Engineer: What surface does the binder cover? The target is a DnaA N-terminal domain-containing protein, or possibly one domain of it: MTRAKTQPVPASVQAAFDRFWAAYPTRVDNPKKPALKVFADLVAGGADAEALVRAAGAFAAHVKSQGFDPKFTPHARTWLAQERFEEWATDALVSAPATGPSPDHPLVDLHGRIGEAAWASYIAPLVITVIFPGARIEAPTRFALDRVRQSWGRDIEAVLGRVLWAVRS

The starting design is an 86-residue minibinder: SALARARRIFRPFIKELRKGVMPSEVLEQIRELIRTDPESQATLKQVMVEEGVSPAKQKEYLNFFRSIKASVNGAPGLKVVPKEPQ

The two are predicted to dock like this:
Amino acid sequence: MTRAKTQPVPASVQAAFDRFWAAYPTRVDNPKKPALKVFADLVAGGADAEALVRAAGAFAAHVKSQGFDPKFTPHARTWLAQERFEEWATDALVSAPATGPSPDHPLVDLHGRIGEAAWASYIAPLVITVIFPGARIEAPTRFALDRVRQSWGRDIEAVLGRVLWAVRS
Amino acid sequence: SALARARRIFRPFIKELRKGVMPSEVLEQIRELIRTDPESQATLKQVMVEEGVSPAKQKEYLNFFRSIKASVNGAPGLKVVPKEPQ
């Protein structure tokens, strides 16, 4: 049996996989490289990369809500290879507005761009005090503050105006 | 009726509103309008057009009014407060 040499995946597929990996539930001994290969093969075969990302997010939400032990969550490679994502591709998750912040949230458009995993980790913990014409935003840690400012600061200020950034504590 | 109420809110404060200043009294009246009128964004936009608020300020205010709506609806971690007078 000859082991095939892998070619570099396209940058767009790598970017989608990085979002998938961020969404998939964390567990011990979860090999990333084999998961990337299966993900790339699925997308090359016609799978919708963004649907895979959404399904991973739905699965993660279910795992969290049930309190499942991480060691009983399948490896990402196995989950992809067994097409387990089809269990999580419901009409509500595919055709309806994504779960997440209310449609009234001033940053709701950002949620659609960064995904639920990044939203829950970095945006949801912010305390936002809107003081027209601007806002004060408090992050829980210096690391979180710096990440949010660097990654999304321009987008946030386009909506809220001038932002005074602070660390909560 | 909602339109007439919005006009009554804006008329005494139109100079401040054109300058981008939101007195706390105006903020509280707008918050109540948003709480009671499901068409509040359209109503507030119409009054701003009538009162000659610039398109740039209209955009800033409508984003602000959306934040008020989210706060009224209980969005976690989101508050809207008046700027205190100095």

Analyst: It covers a largely hydrophobic target strand around Ile128 to Ile131, the following loop with Phe132, another loop with Asp104 to Pro106, and Val159 on a helix. The binder's first strand pairs with the target strand, and its fourth helix lies across Phe132, Val130 and Asp104. All structures and binding outcomes here are computer predictions, not measurements. Each mutant is compared with the template, the best design so far.

Engineer: What does K83R do?

Analyst: Predicted affinity falls sharply. Lys83, in the loop after the binder's strand, packs against target Ile131, whereas arginine only grazes Ile131, Phe132 and Pro133. The charge is unchanged, so the broader guanidinium group may fit poorly, though the contacts hardly explain so large a drop.

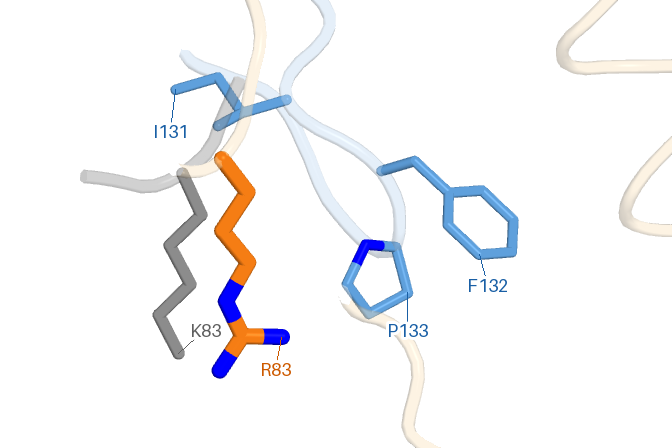
K83R beside target Ile131, Phe132 and Pro133, with the old side chain gray, the new one orange and target residues blue. Throughout, dashed lines are the polar contacts of just the one model drawn; the description keeps to bonds found in a majority of the models.

Engineer: And R66Q, on the fourth helix?

Analyst: It is predicted to be very damaging, leaving no reliable binding pose. Arg66 only brushes target Asp104, His105 and Pro106. Its positive charge may complement Asp104 at a distance, which neutral glutamine cannot do.

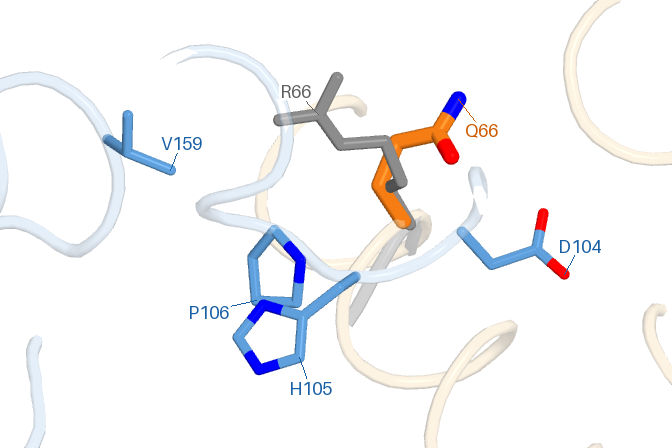
R66Q overlaid on the template's pose, near target Asp104, His105, Pro106 and Val159.

Engineer: How does E60R+F64S fare?

Analyst: It underperforms badly in silico, and its placement becomes uncertain. In the template's helix, Glu60 rests on target Phe132, and Phe64 on Val130 and Phe132. Serine removes an aromatic surface while arginine reverses a charge, so either could be responsible.

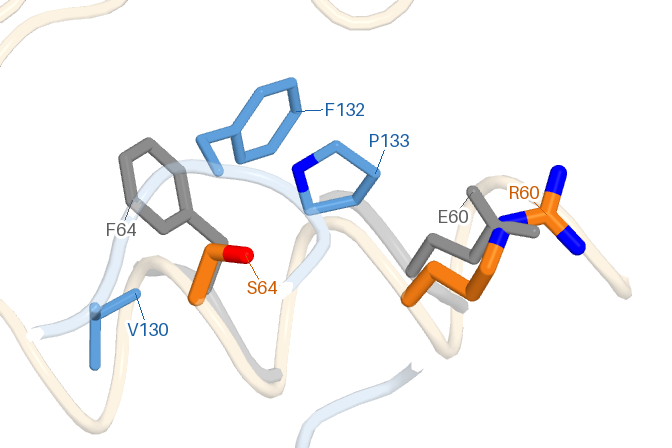
E60R+F64S with target Val130, Phe132 and Pro133.

Engineer: What about F64Y+G77A?

Analyst: Predicted affinity is far lower, with no dependable pose. Tyrosine brings a hydroxyl to the nonpolar patch under Phe64. Alanine adds a methyl to binder loop residue Gly77, whose backbone hydrogen-bonds to that of target Ile128. The two effects cannot be separated.

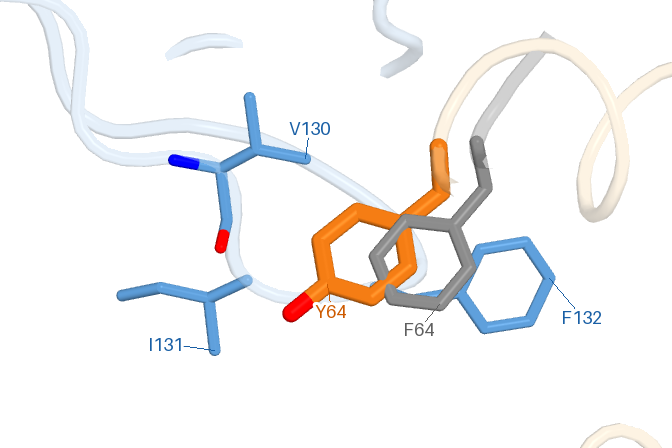
F64Y overlaid on the template's pose, with target Val130, Ile131 and Phe132.

Engineer: What happens with V80F?

Analyst: It is predicted to diminish binding greatly, and no convincing complex forms. Val80, in the binder's strand, packs on target Val130. A phenyl ring is probably too bulky to let the paired strands stay together.

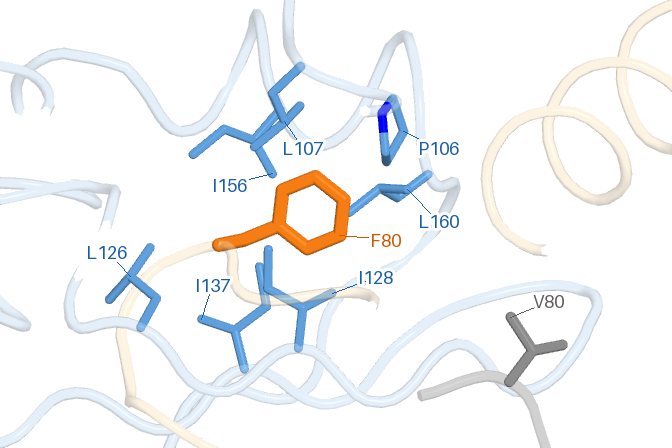
V80F overlaid on the template's pose, with target Pro106, Leu126, Ile128 and Leu160 among the residues drawn.

Engineer: And G77I?

Analyst: Predicted affinity drops steeply, and the pose is unresolved. Gly77 bonds to target Ile128 just where strand pairing begins. Glycine takes little room and allows unusual backbone angles, so branched isoleucine plausibly crowds or strains that turn.

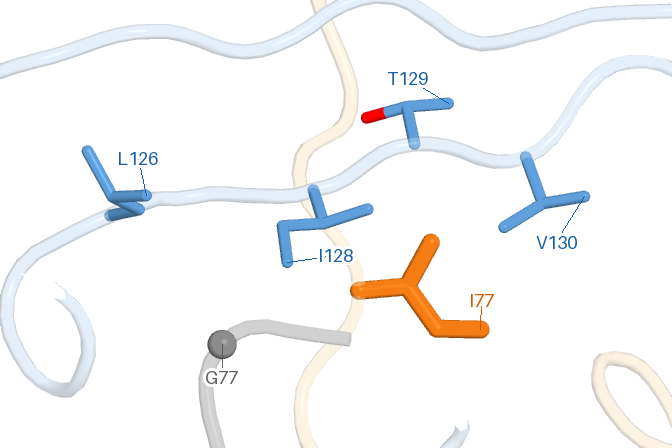
G77I overlaid on the template's pose, with target Leu126, Ile128, Thr129 and Val130.

Engineer: What comes of Y61W+G77A?

Analyst: This mutant underperforms by a wide margin in silico, without a settled pose. Tyr61 on the binder's helix lies against target Phe132, where tryptophan may be too large. However, every mutant replacing Gly77 has fared badly, so the alanine could suffice.

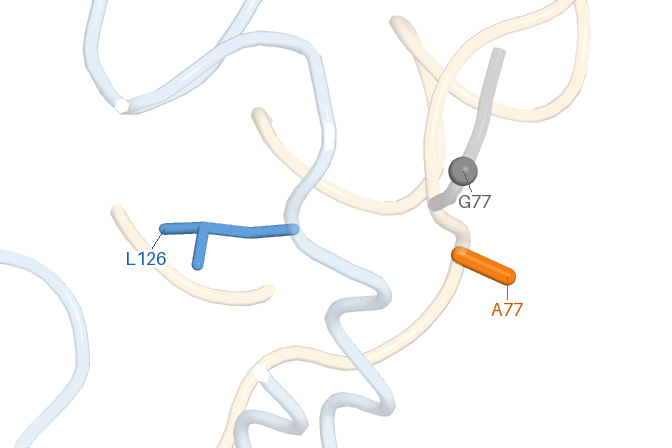
G77A overlaid on the template's pose, beside target Leu126.

Engineer: How about E60Q+R66F?

Analyst: The pair is predicted to be severely damaging, and the binder finds no clear position. Glutamine keeps the size of Glu60, which contacts target Phe132, but drops its charge. Phenylalanine removes the positive charge near target Asp104. That echoes R66Q, although neither edit is isolated here.

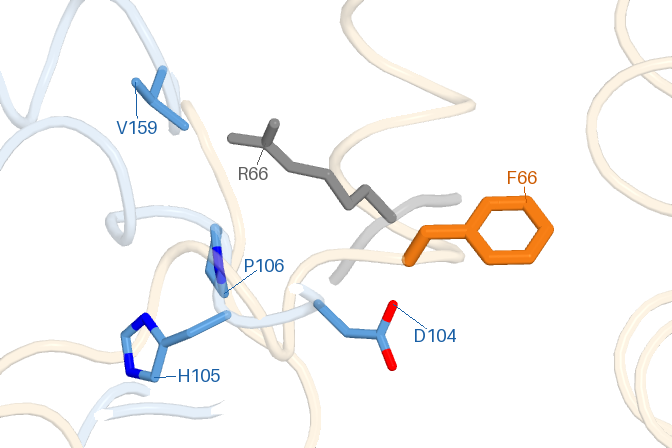
R66F overlaid on the template's pose, near target Asp104, His105, Pro106 and Val159.

Engineer: What does N63D+F64M give?

Analyst: Much lower predicted affinity, and no trustworthy pose. Binder Asn63 hydrogen-bonds to the backbone of target Val159, and if it acts as the donor, aspartate cannot substitute. Methionine stays hydrophobic but lacks the flat ring that Phe64 lays against Val130 and Phe132. Either loss could matter.

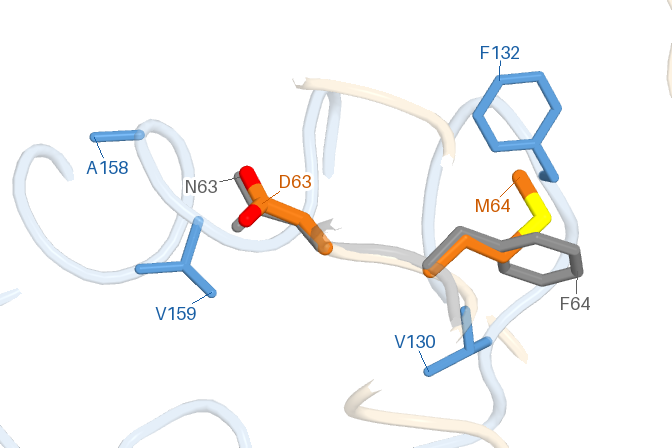
N63D+F64M overlaid on the template's pose, with target Val130, Phe132, Ala158 and Val159.

Engineer: And V81I+K83N?

Analyst: Predicted affinity rises, and this becomes the template. Like valine, binder Ile81 packs on target Thr129 and Ile131 and shares backbone hydrogen bonding with Val130. Asn83 keeps the Ile131 contact, and binder Arg66 now rests on Asp104. Isoleucine may cover the strand more fully, but neither edit can take sole credit.

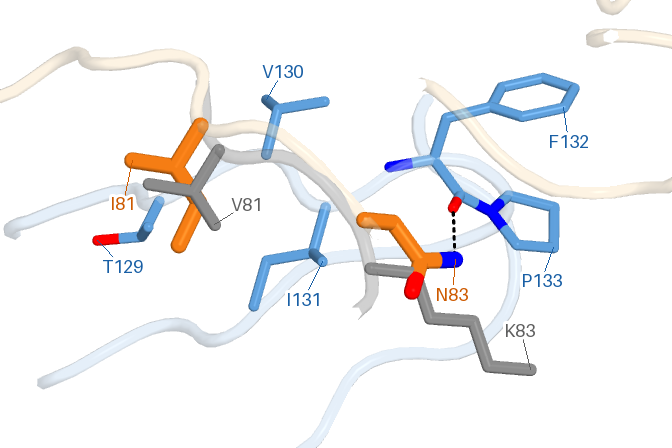
V81I+K83N along target Thr129 to Pro133.

Engineer: What is the effect of L78Y?

Analyst: It is predicted to diminish binding markedly. Leu78, in the binder's strand, packs on target Pro106 and Ile128. Tyrosine keeps those contacts and adds packing and a hydrogen bond with His105, but binder Val80 loses its packing on Val130. The ring may nudge the strand out of place, costing more than it gains.

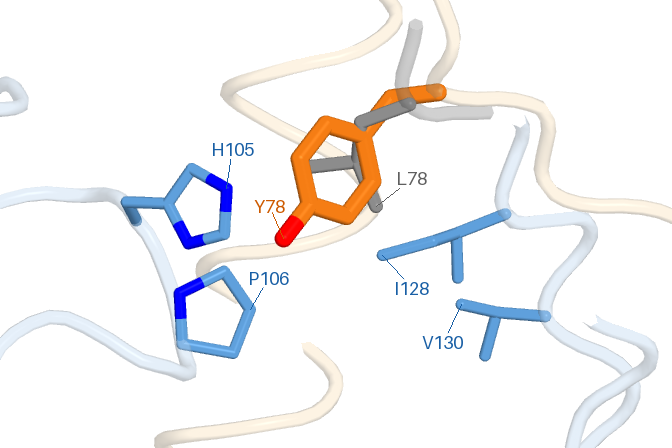
L78Y with target His105, Pro106, Ile128 and Val130.

Engineer: What about N73R?

Analyst: It is predicted to be advantageous and is carried forward. On the binder's helix, the hydrogen bond from Asn73 to target Asp104 becomes a salt bridge, although Arg66 stops packing there. A long, positive side chain appears to suit this acidic spot.

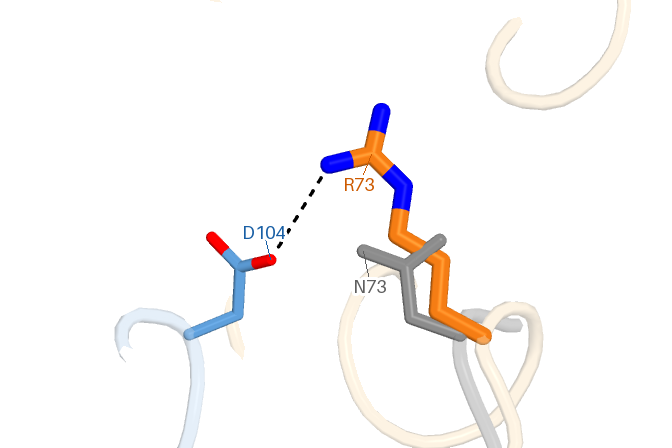
N73R beside target Asp104.

Engineer: How does I81R+N83L compare?

Analyst: It is predicted to be tolerated, with about the same affinity, so the template stays. Arg81 preserves isoleucine's contacts, presumably using its aliphatic stem against target Thr129 and Ile131. In this template, Asn83 packs on Ile131 and hydrogen-bonds to the Phe132 backbone, whereas leucine merely skims both. Binder Val80 also loosens from Val130. The contacts do not show why these losses cost so little.

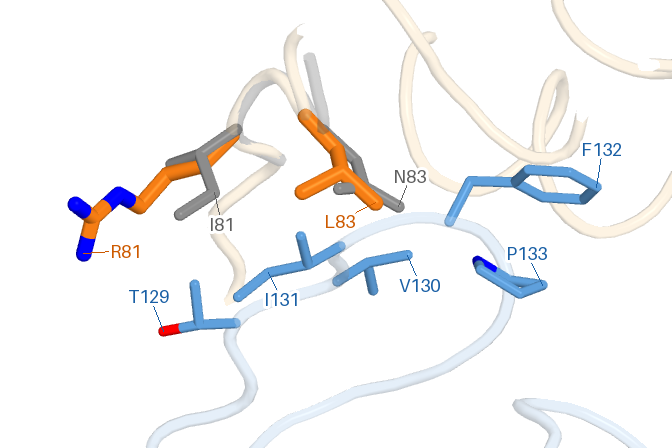
I81R+N83L along target Thr129 to Pro133.

Engineer: And A75V+L78I?

Analyst: Together they outperform the template in silico and are both kept. Ala75, in a binder loop, has no steady target contact, but valine reaches Ser102, Asp104 and His105. Ile78 retains Pro106 and Ile128 and adds His105. Binder Lys69 gives up its packing and salt bridge with Asp104, so the compact new packing seems to outweigh that loss, though each edit's share is unknown.

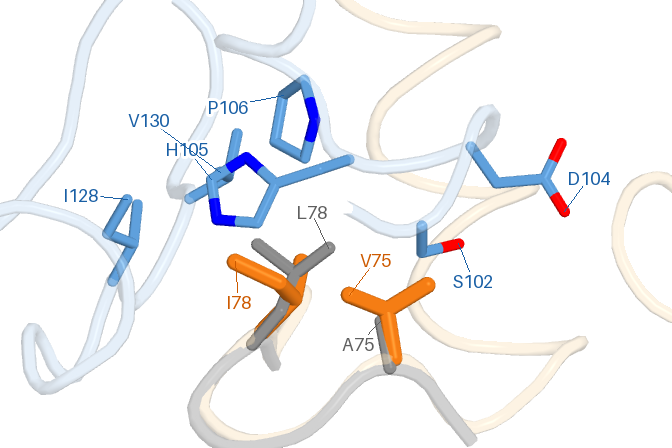
A75V+L78I with target Ser102, Asp104, His105, Pro106, Ile128 and Val130.

Engineer: What happens with R73N+I81V?

Analyst: Predicted affinity is lower, so Arg73 and Ile81 remain. The salt bridge to target Asp104 reverts to a hydrogen bond, while Val81 keeps the same partners as isoleucine. The lost charge is the likelier cause given N73R, but the smaller valine may contribute.

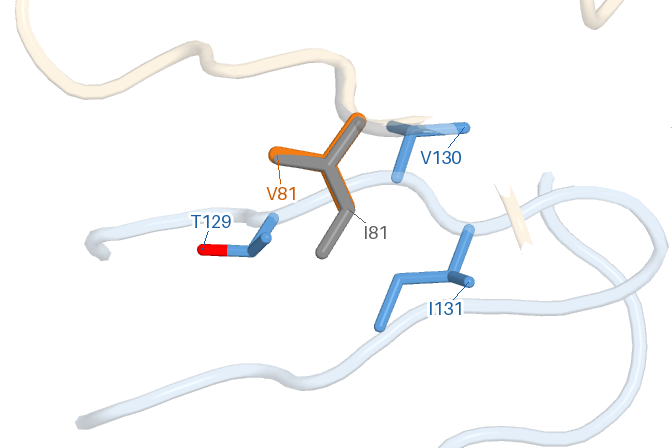
I81V with target Thr129, Val130 and Ile131.

Engineer: What does V80I+P82F do?

Analyst: Predicted affinity plunges, and no credible pose remains. In this template, Val80 only lightly touches target Val130, as loop residue Pro82 does Ile131, so lost contacts explain little. Added bulk at 80 or the loss of proline's rigidity might disturb the binder's strand.

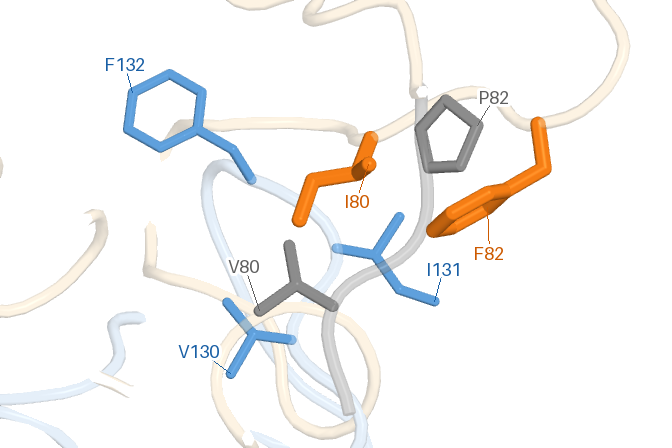
V80I+P82F overlaid on the template's pose, with target Val130, Ile131 and Phe132.

Engineer: Which design is best overall?

Analyst: The one carrying N73R+A75V+L78I+V81I+K83N, which far outperforms the start in silico and has a confidently predicted interface: SALARARRIFRPFIKELRKGVMPSEVLEQIRELIRTDPESQATLKQVMVEEGVSPAKQKEYLNFFRSIKASVRGVPGIKVIPNEPQ

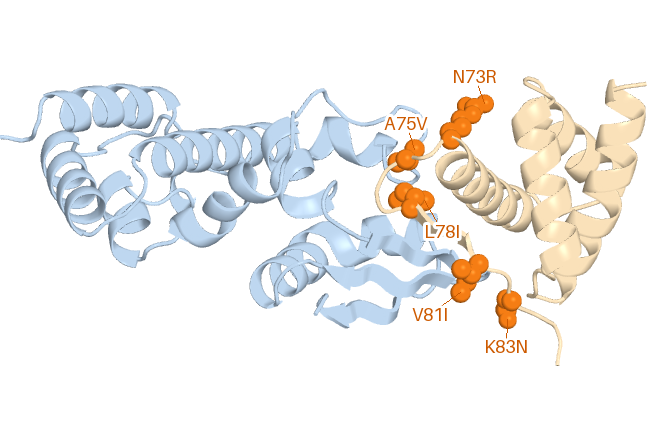
The final complex, with the target pale blue, the binder pale orange and side chains that differ from the start as orange spheres.

Engineer: What does this target want from a binder?

Analyst: The predictions favor backbone pairing from binder positions 77, 79 and 81 to target Ile128 and Val130, with glycine at 77 and compact aliphatic side chains at 78 and 80. Isoleucine suits 81, although arginine can make the same contacts, and Asn83 combines packing on Ile131 with a bond to the Phe132 backbone.

On the helix, the favored design keeps Phe64 and Ser67 over target Val130, and Asn63 bonded to Val159. Glu60, Tyr61 and Phe64 surround target Phe132, joined by Leu17 from the binder's first helix. Edits at 60, 61, 63 and 64 come only in pairs, so their individual needs are less certain. Around target Asp104, the predictions favor arginine at 66 and 73, with small hydrophobic Val75 against the loop.

They argue against aromatic rings at 78 or 80, replacing Gly77 or Arg66, and arginine at 83. Extra contacts alone do not ensure higher predicted affinity, and they seem most useful when they leave the paired strands undisturbed.